Nanobody variants against ribosomal protein bL21

The target was large ribosomal subunit protein bL21 from Clostridium perfringens.

Target sequence: MYAVLTTGGKQYRVQEGDVLFVEKLNAEVDSTVELTEVLAVAKDGEIKVGAPVVEGAKVVAKVLAQGKAKKVVVFKYKRKKDYRRKNGHRQPYTKIVIEKIEA

Starting nanobody (numbered sequentially, like the target): EVKLVESGGGLVQPGGSLRLSCAASGGSFRRATMGWYRQTPGKQRDLVADIFLTGNINYGDSVKGRFTISRDNTKNTVYLQMNSLKPEDTAVYYCARRERIVSSDGAEDYFRWGQGTQVTVSS

Modelled complex:
């Protein structure tokens, strides 16, 4: 079972238990958020596709952390560690874990 | 930051039972997939059982029906009840926390391992 959700202008294909670093959400650490911009849900070989969203679908997530700059590292992870100098951009992000996909 | 401590291993006769425990500290225990893996010398770690945050459970084929995984979120502990033990169950058993990190470009699995506990089933 997976869902395709959008947040912060990006799409993510997620399963329950997945950890994401997304564009900052205005929520407290340890709070629960509901992401309702669900573009598709796939279960047991069947796919519901939204027009544009799947009505009644939501992804329940827990906020694990609020931070800066880690979003850039996660999306552009480089094994080389060619060093991001101190002048790098710090991008606000929210670390979340997917707790439940409700469709 | 996440620490995993296994206990409950030991020597047991074929047909016997053991219960392994894994105490977790640090991080969000309830929001992670927890599991048990085992390894014999010279081989890769094999899945014994996973328990997902949703409550879904997977077992390795060789232990299905004999082993039971469970978790107690109030104690941050995952258990493995091993019944009808066989000599081929002899291995080092590792508790694992699996974190799957997803970006718009894909996904990667990250494991945190305990130190392992020896289980020996004498013939």
């Amino acid at each position: 079972m997976y869902a395709v959700l959008t947040t912060g202008g990006k799409q993510y294909r997620v399963q329950e238990g997945d950890v994401l670093f997304v564009e900052k959400l205005n929520a407290e650490v340890d709070s629960t958020v509901e992401l309702t911009e669900v573009l598709a849900v796939a279960k047991d070989g069947e796919i519901k596709v939204g027009a544009p969203v799947v009505e009644g679908a939501k992804v329940v997530a827990k906020v694990l952390a609020q931070g800066k700059a880690k979003k850039v590292v996660v999306f552009k992870y480089k094994r080389k560690k060619d060093y991001r100098r101190k002048n790098g951009h710090r991008q606000p992000y929210t670390k979340i874990v997917i707790e439940k996909i409700e469709a | 930051e996440v620490k995993l401590v296994e206990s409950g291993g030991g020597l047991v006769q074929p047909g016997g039972s053991l219960r392994l425990s894994c105490a977790a500290s640090g991080g969000s225990f309830r929001r992670a997939t927890m599991g048990w893996y085992r390894q014999t010398p010279g081989k890769q770690r094999d899945l014994v059982a996973d328990i997902f945050l949703t409550g879904n459970i997977n077992y390795g084929d060789s232990v299905k029906g004999r082993f039971t995984i469970s978790r107690d979120n109030t104690k941050n502990t995952v258990y493995l009840q091993m019944n009808s033990l066989k000599p081929e169950d002899t291995a080092v058993y590792y508790c694992a926390r699996r974190e799957r990190i997803v970006s718009s470009d894909g996904a990667e699995d990250y494991f945190r391992w305990g130190q392992g506990t020896q289980v020996t089933v004498s013939s």

All structures and binding effects were computed predictions rather than measurements.

1. R31K+R100K exchanged two binder arginines for lysine. In CDR1, R31 lay against target K62 and V97 and formed a salt bridge with target E99. In CDR3, R100 paired with target D18 and made a backbone hydrogen bond to target V19. The candidate ranked worse than the start, which remained the parent sequence. No reliable pose emerged, suggesting that positive charge alone was insufficient at one or both positions.

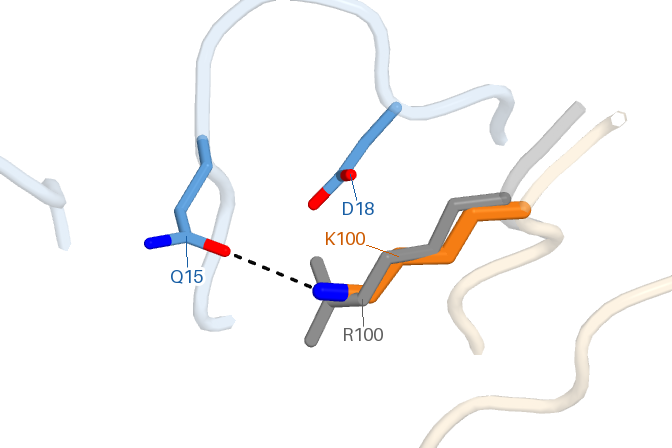
Binder edit R100K is shown with the old side chain gray, the new one orange, and target Q15 and D18 blue. The close-ups each come from a single predicted structure, whose polar contacts are dashed; the text counts only contacts that most of the models share.

2. S104P replaced a CDR3 serine that only grazed target K10, Q11 and Y12. Predicted binding was stronger, and this became the parent sequence. The proline rested against target K10 and Y12. Its ring probably offered the tyrosine a better nonpolar surface, and it may also have stiffened the loop.

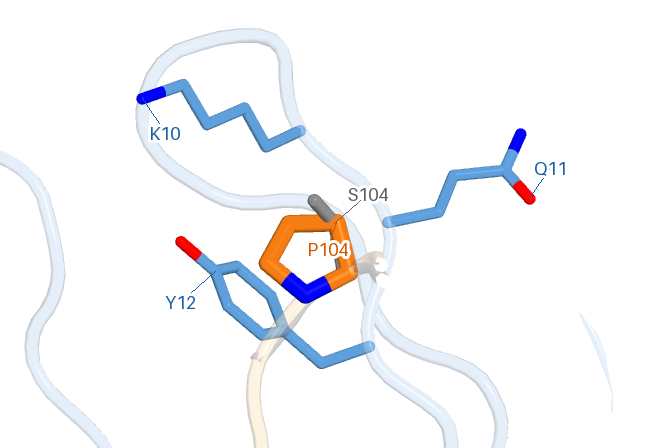
Binder edit S104P is shown beside target K10, Q11 and Y12.

3. R31K+V102L altered the arginine paired with target E99 and a CDR3 valine that touched target D18 and L20 while bonding to the backbone of target V19. The candidate was far inferior to the parent sequence by the score. It could not be placed with confidence. Leucine may have crowded the backbone pairing, but neither edit was isolated.

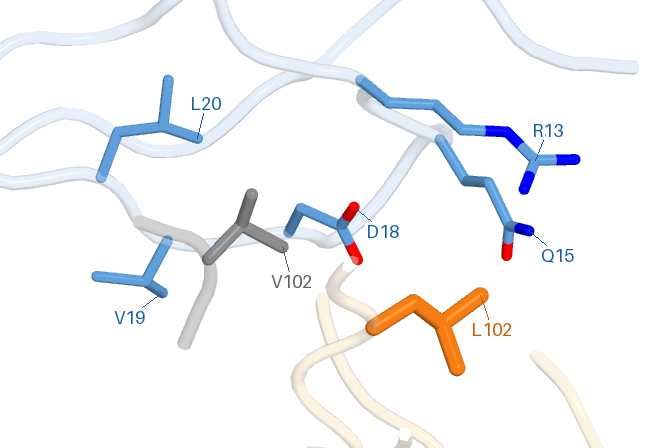
Binder edit V102L is overlaid on the parent pose near target D18, V19 and L20.

4. R31K+P104A combined the same lysine with alanine in place of the proline lying on target K10 and Y12. Predicted binding was weaker. There was no dependable pose to inspect, though losing the proline ring was a plausible cause.

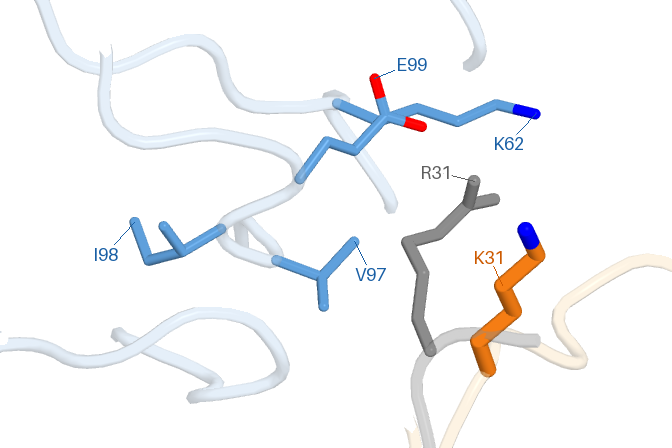
Binder edit R31K is overlaid on the parent pose near target K62, V97 and E99.

5. R31Y+V102I replaced the arginine beside target K62, V97 and E99, and the valine on target D18 and L20. The ranking was about level, so the parent sequence stayed. The tyrosine met target K62, L64 and V97, the isoleucine additionally reached target Y12, and binder R100 gained a hydrogen bond to target Q15. These additions may simply have offset the lost salt bridge.

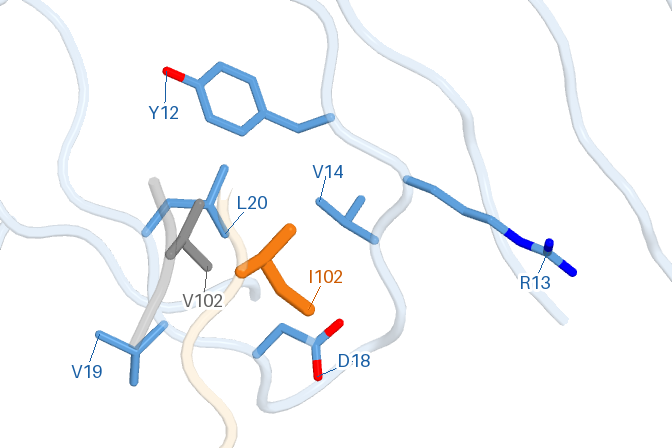
Binder edit V102I is shown near target Y12, D18 and L20, with the old binder superposed on the new pose.

6. R31K alone changed the arginine that paired with target E99 but sat near the like charge of target K62. Predicted binding was essentially unchanged, and the edit was not kept. The lysine touched only target L64, so the salt bridge was apparently worth little overall. This pointed to the partner edits, or the combinations, as the trouble in candidates 1, 3 and 4.

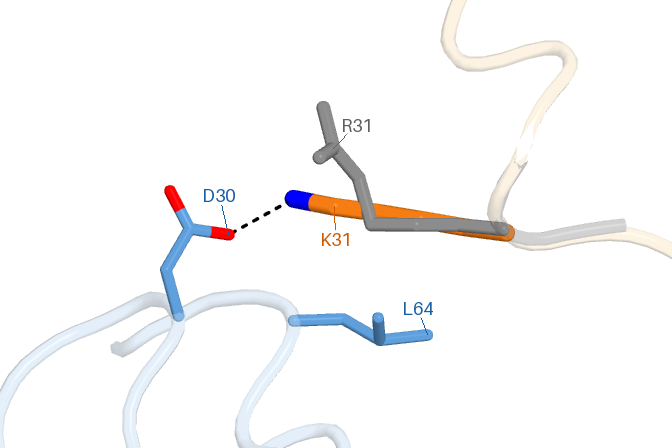
Binder edit R31K is shown near target D30 and L64, with the old binder superposed on the new pose.

7. R31K+R100N changed the binder's salt-bridge partners for target E99 and D18, respectively. The candidate was expected to be a much weaker binder, and its placement was uncertain. Since R31K alone had been neutral, the likely cause was asparagine, which is short and has no charge to offer target D18.

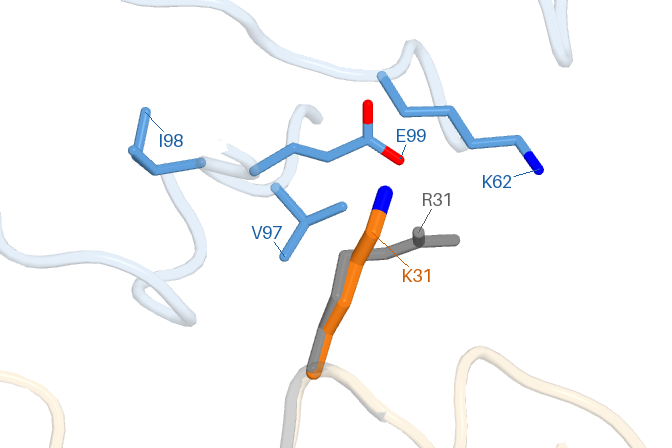
Binder edit R31K is laid onto the parent pose beside target K62, V97 and E99.

8. L53D+P104V replaced a CDR2 leucine that brushed target G17 and the proline on target K10 and Y12. It ranked worse and gave no trustworthy pose. The aspartate might have been repelled by nearby target E16, or valine might have been a poor substitute for the rigid proline.

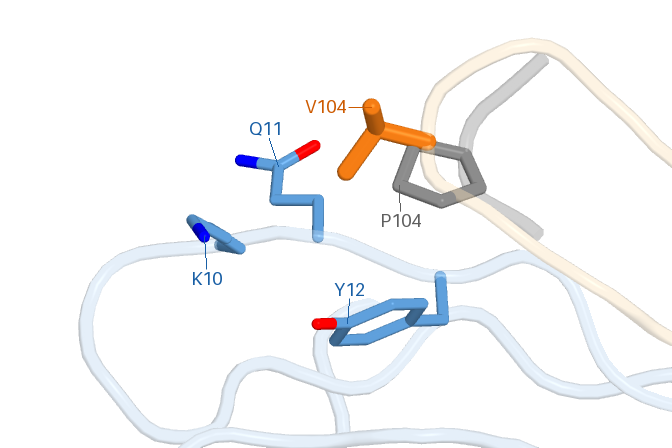
Binder edit P104V appears with target K10, Q11 and Y12.

9. R31F+T33W put two aromatics into CDR1, where R31 had contacted target V97 and E99 and T33 had no consistent partner. The modelled interface improved, and both edits entered the parent sequence. The pose shifted, placing binder F31 against target K62, L64, V97 and E99, and W33 against target G17. Binder F52 now met target G17 and V97, while binder N56 hydrogen-bonded to target E16. The rings plausibly suited the nonpolar patch and the backbone left accessible by glycine, although neither edit could be credited separately.

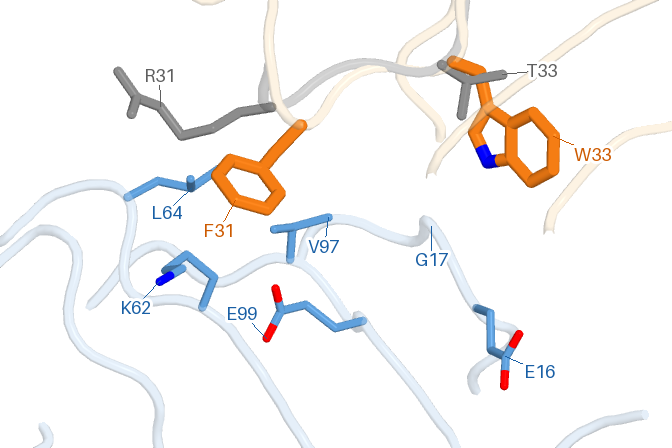
Binder edits R31F+T33W are shown near target G17, K62, L64 and V97, with the old binder superposed on the new pose.

10. F52T+V102Q put polar side chains in place of the phenylalanine on target G17 and V97 and the valine on target D18 and L20. Predicted binding was far weaker. The glutamine kept the valine's contacts and bonded to the backbone of target R13, but the threonine found no stable partner. Binder W33 and N56 lost their contacts, while L53 settled against target E16 and G17. The extra hydrogen bond probably could not repay the lost aromatic packing.

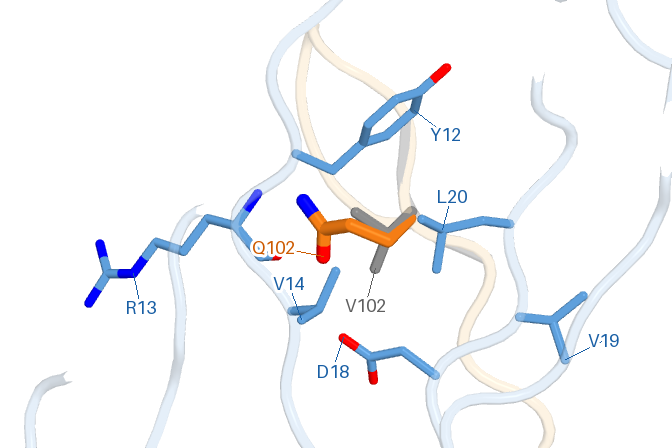
Binder edit V102Q appears with target R13, D18, V19 and L20.

11. R100L+D105Q changed the arginine paired with target D18 and a CDR3 aspartate that had no lasting target contact. By the score it was greatly inferior. No convincing pose was found, but the result fitted the earlier lysine and asparagine variants in suggesting that binder position 100 needed arginine's reach and its ability to grip a carboxylate.

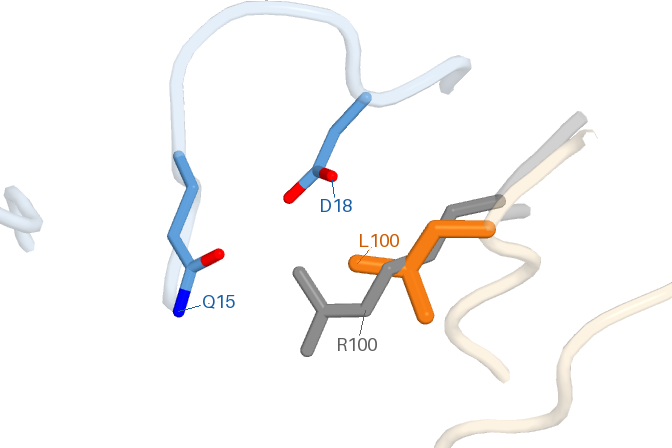
Binder edit R100L is overlaid on the parent pose near target Q15 and D18.

12. F31H+V102L replaced the ring on target K62, L64, V97 and E99, and the valine on target D18 and L20. It ranked about the same and was not carried forward. The histidine covered the same patch and hydrogen-bonded to target E99, and the leucine also reached target V14. However, binder P104 left target K10 and Y12, and R100 packed less closely with target D18, so gains and losses may have cancelled. Given candidate 3, tolerance of leucine seemed to depend on context.

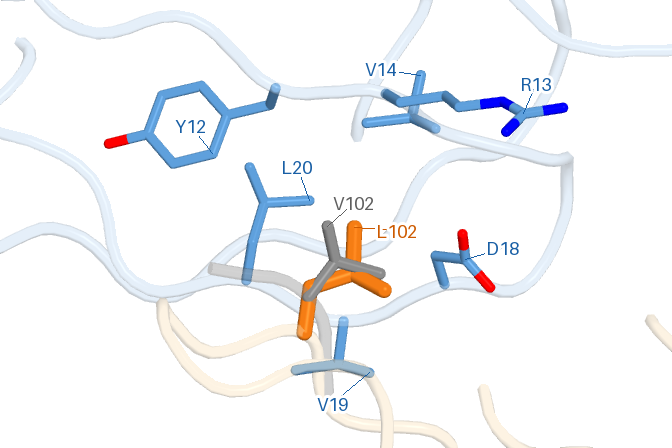
Binder edit V102L is shown among target V14, D18, V19 and L20.

13. P104Y+E108D changed the proline on target K10 and Y12 and shortened a CDR3 glutamate with no regular target partner. The modelled interface deteriorated. The tyrosine touched target K10 but not Y12, and binder D108 made no steady contact. The larger ring probably fitted this spot less well than compact proline.

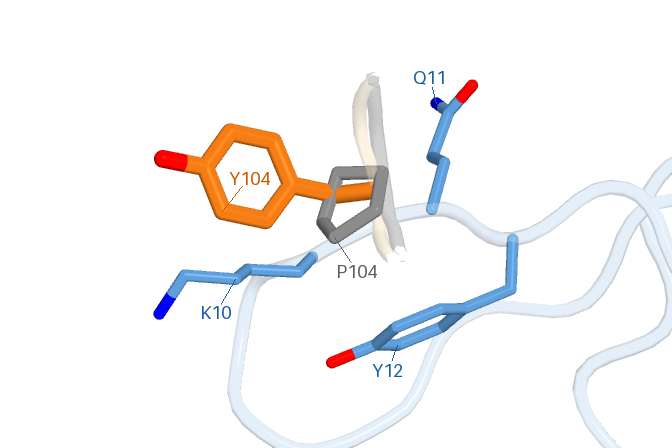
Binder edit P104Y appears beside target K10, Q11 and Y12.

14. F31Y+E108D added a hydroxyl to the ring on target K62, L64, V97 and E99, and again shortened the unengaged glutamate. This candidate was superior by the score and became the parent sequence. Binder Y31 stayed on target K62, L64 and V97, while D108 still had no consistent partner. Tyrosine may have suited a nonpolar patch with charged edges, but the contacts did not explain the gain, and neither edit was tested alone.

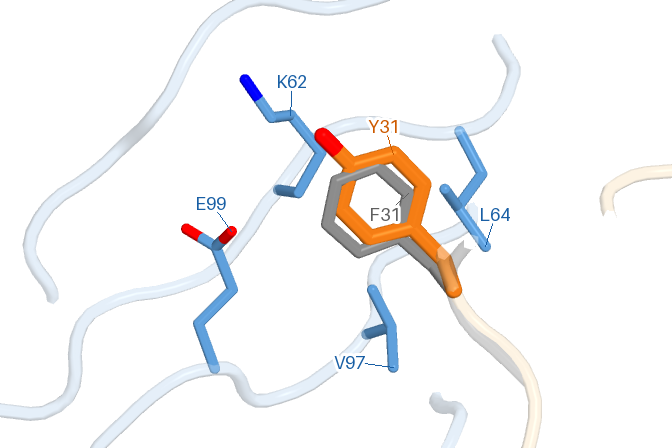
Binder edit F31Y is shown with target K62, L64, V97 and E99.

15. Y31E+V102I replaced the tyrosine on target K62, L64 and V97, and the valine that now touched target Y12 as well as D18 and L20. It ranked far worse. The glutamate met target V19, L64 and V97 and formed a salt bridge with target K95, and the isoleucine kept the valine's contacts. Binder R30 gained a salt bridge to target D30, but F52 lost target E16. The new charge pairs apparently could not compensate for the missing ring, the bulkier isoleucine, or both.

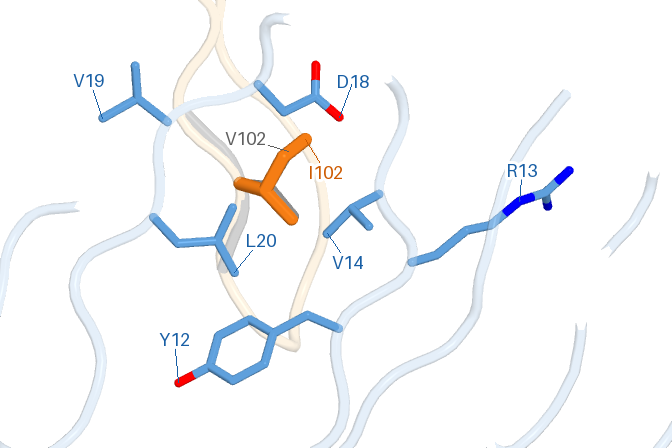
Binder edit V102I is shown among target Y12, D18, V19 and L20.

16. N56H+V102I changed the CDR2 asparagine bonded to target E16, along with the valine on target Y12, D18 and L20. The modelled interface deteriorated sharply. The histidine still bonded to target E16 and also lay against it, the isoleucine retained the valine's partners, and binder F52 again lost target E16. Such small differences hardly explained the drop. Isoleucine had been tolerated in candidate 5 but may have fitted the shifted pose less well.

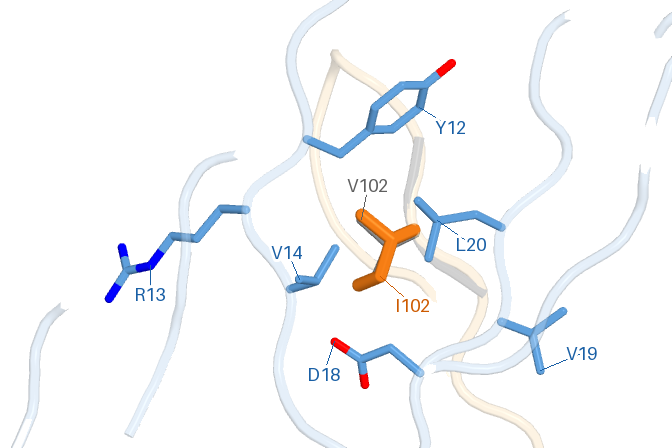
Binder edit V102I appears with target Y12, R13, V14 and L20.

17. F52L+I101Y replaced the phenylalanine on target E16, G17 and V97, and a CDR3 isoleucine on target V19 and F21. A much weaker binder was expected from this pair. The tyrosine kept both partners, but the pose moved and the leucine had no stable contact. Binder W33, N56 and E99 came away from target G17, E16 and V19, respectively. As in candidate 10, the binder's F52 ring seemed to support its neighbours, though the bulky tyrosine could also have driven the shift.

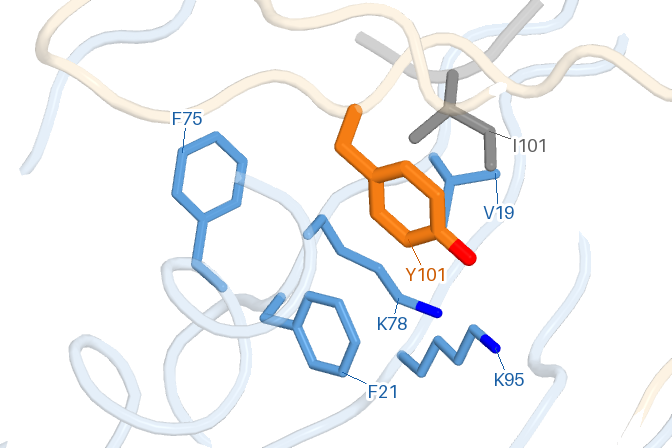
Binder edit I101Y is shown near target V19, F21 and K95.

18. E99W+P104L changed the binder's own E99, which touched target V19 and paired with target K95, and the proline on target K10 and Y12. Predicted binding was much weaker. The leucine preserved the proline's contacts, but the tryptophan found no steady partner and binder F52 lost target E16. The missing salt bridge and a looser loop were both plausible causes.

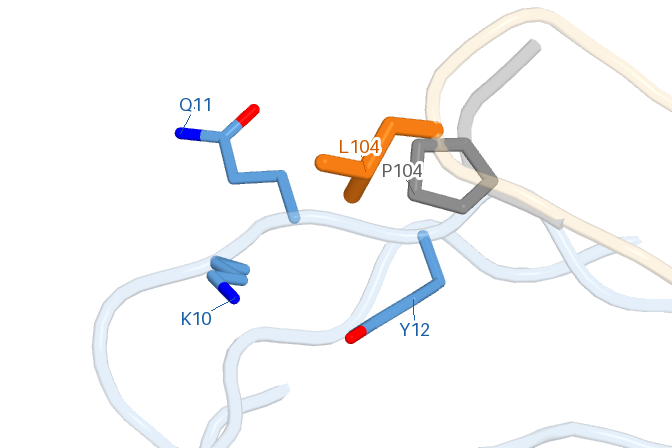
Binder edit P104L appears beside target K10, Q11 and Y12.

The best design was candidate 14, carrying R31Y+T33W+S104P+E108D. It ranked far better than the start, and its interface was predicted with moderate confidence.

Final sequence: EVKLVESGGGLVQPGGSLRLSCAASGGSFRYAWMGWYRQTPGKQRDLVADIFLTGNINYGDSVKGRFTISRDNTKNTVYLQMNSLKPEDTAVYYCARRERIVSPDGADDYFRWGQGTQVTVSS

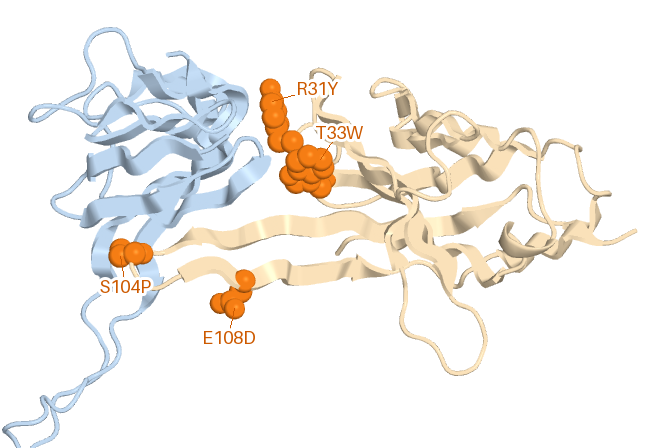
The final complex is shown with the target pale blue, the binder pale orange, and side chains that differ from the start as orange spheres.

Against this target, the predictions favored a CDR3 paired with the strand around target V19 through the backbones of binder residues 100 and 102. The preferred binder side chains were glutamate at 99 for target K95, arginine at 100 for target D18, isoleucine at 101 for target V19 and F21, and compact, nonpolar valine at 102. Proline at 104, against target K10 and Y12, was the only gain traced to a single edit.

In the other loops, they favored aromatics: tyrosine at binder 31 over target K62, L64 and V97, and tryptophan at 33 with phenylalanine at 52 around target G17. Binder N56 supplied a hydrogen bond to target E16.

Although the evidence came mostly from paired edits, the predictions argued against replacing binder R100, F52 or P104, or putting an acid at 31. Larger residues at binder 102 at best broke even, and extra polar contacts did not rescue candidates that had lost aromatic packing.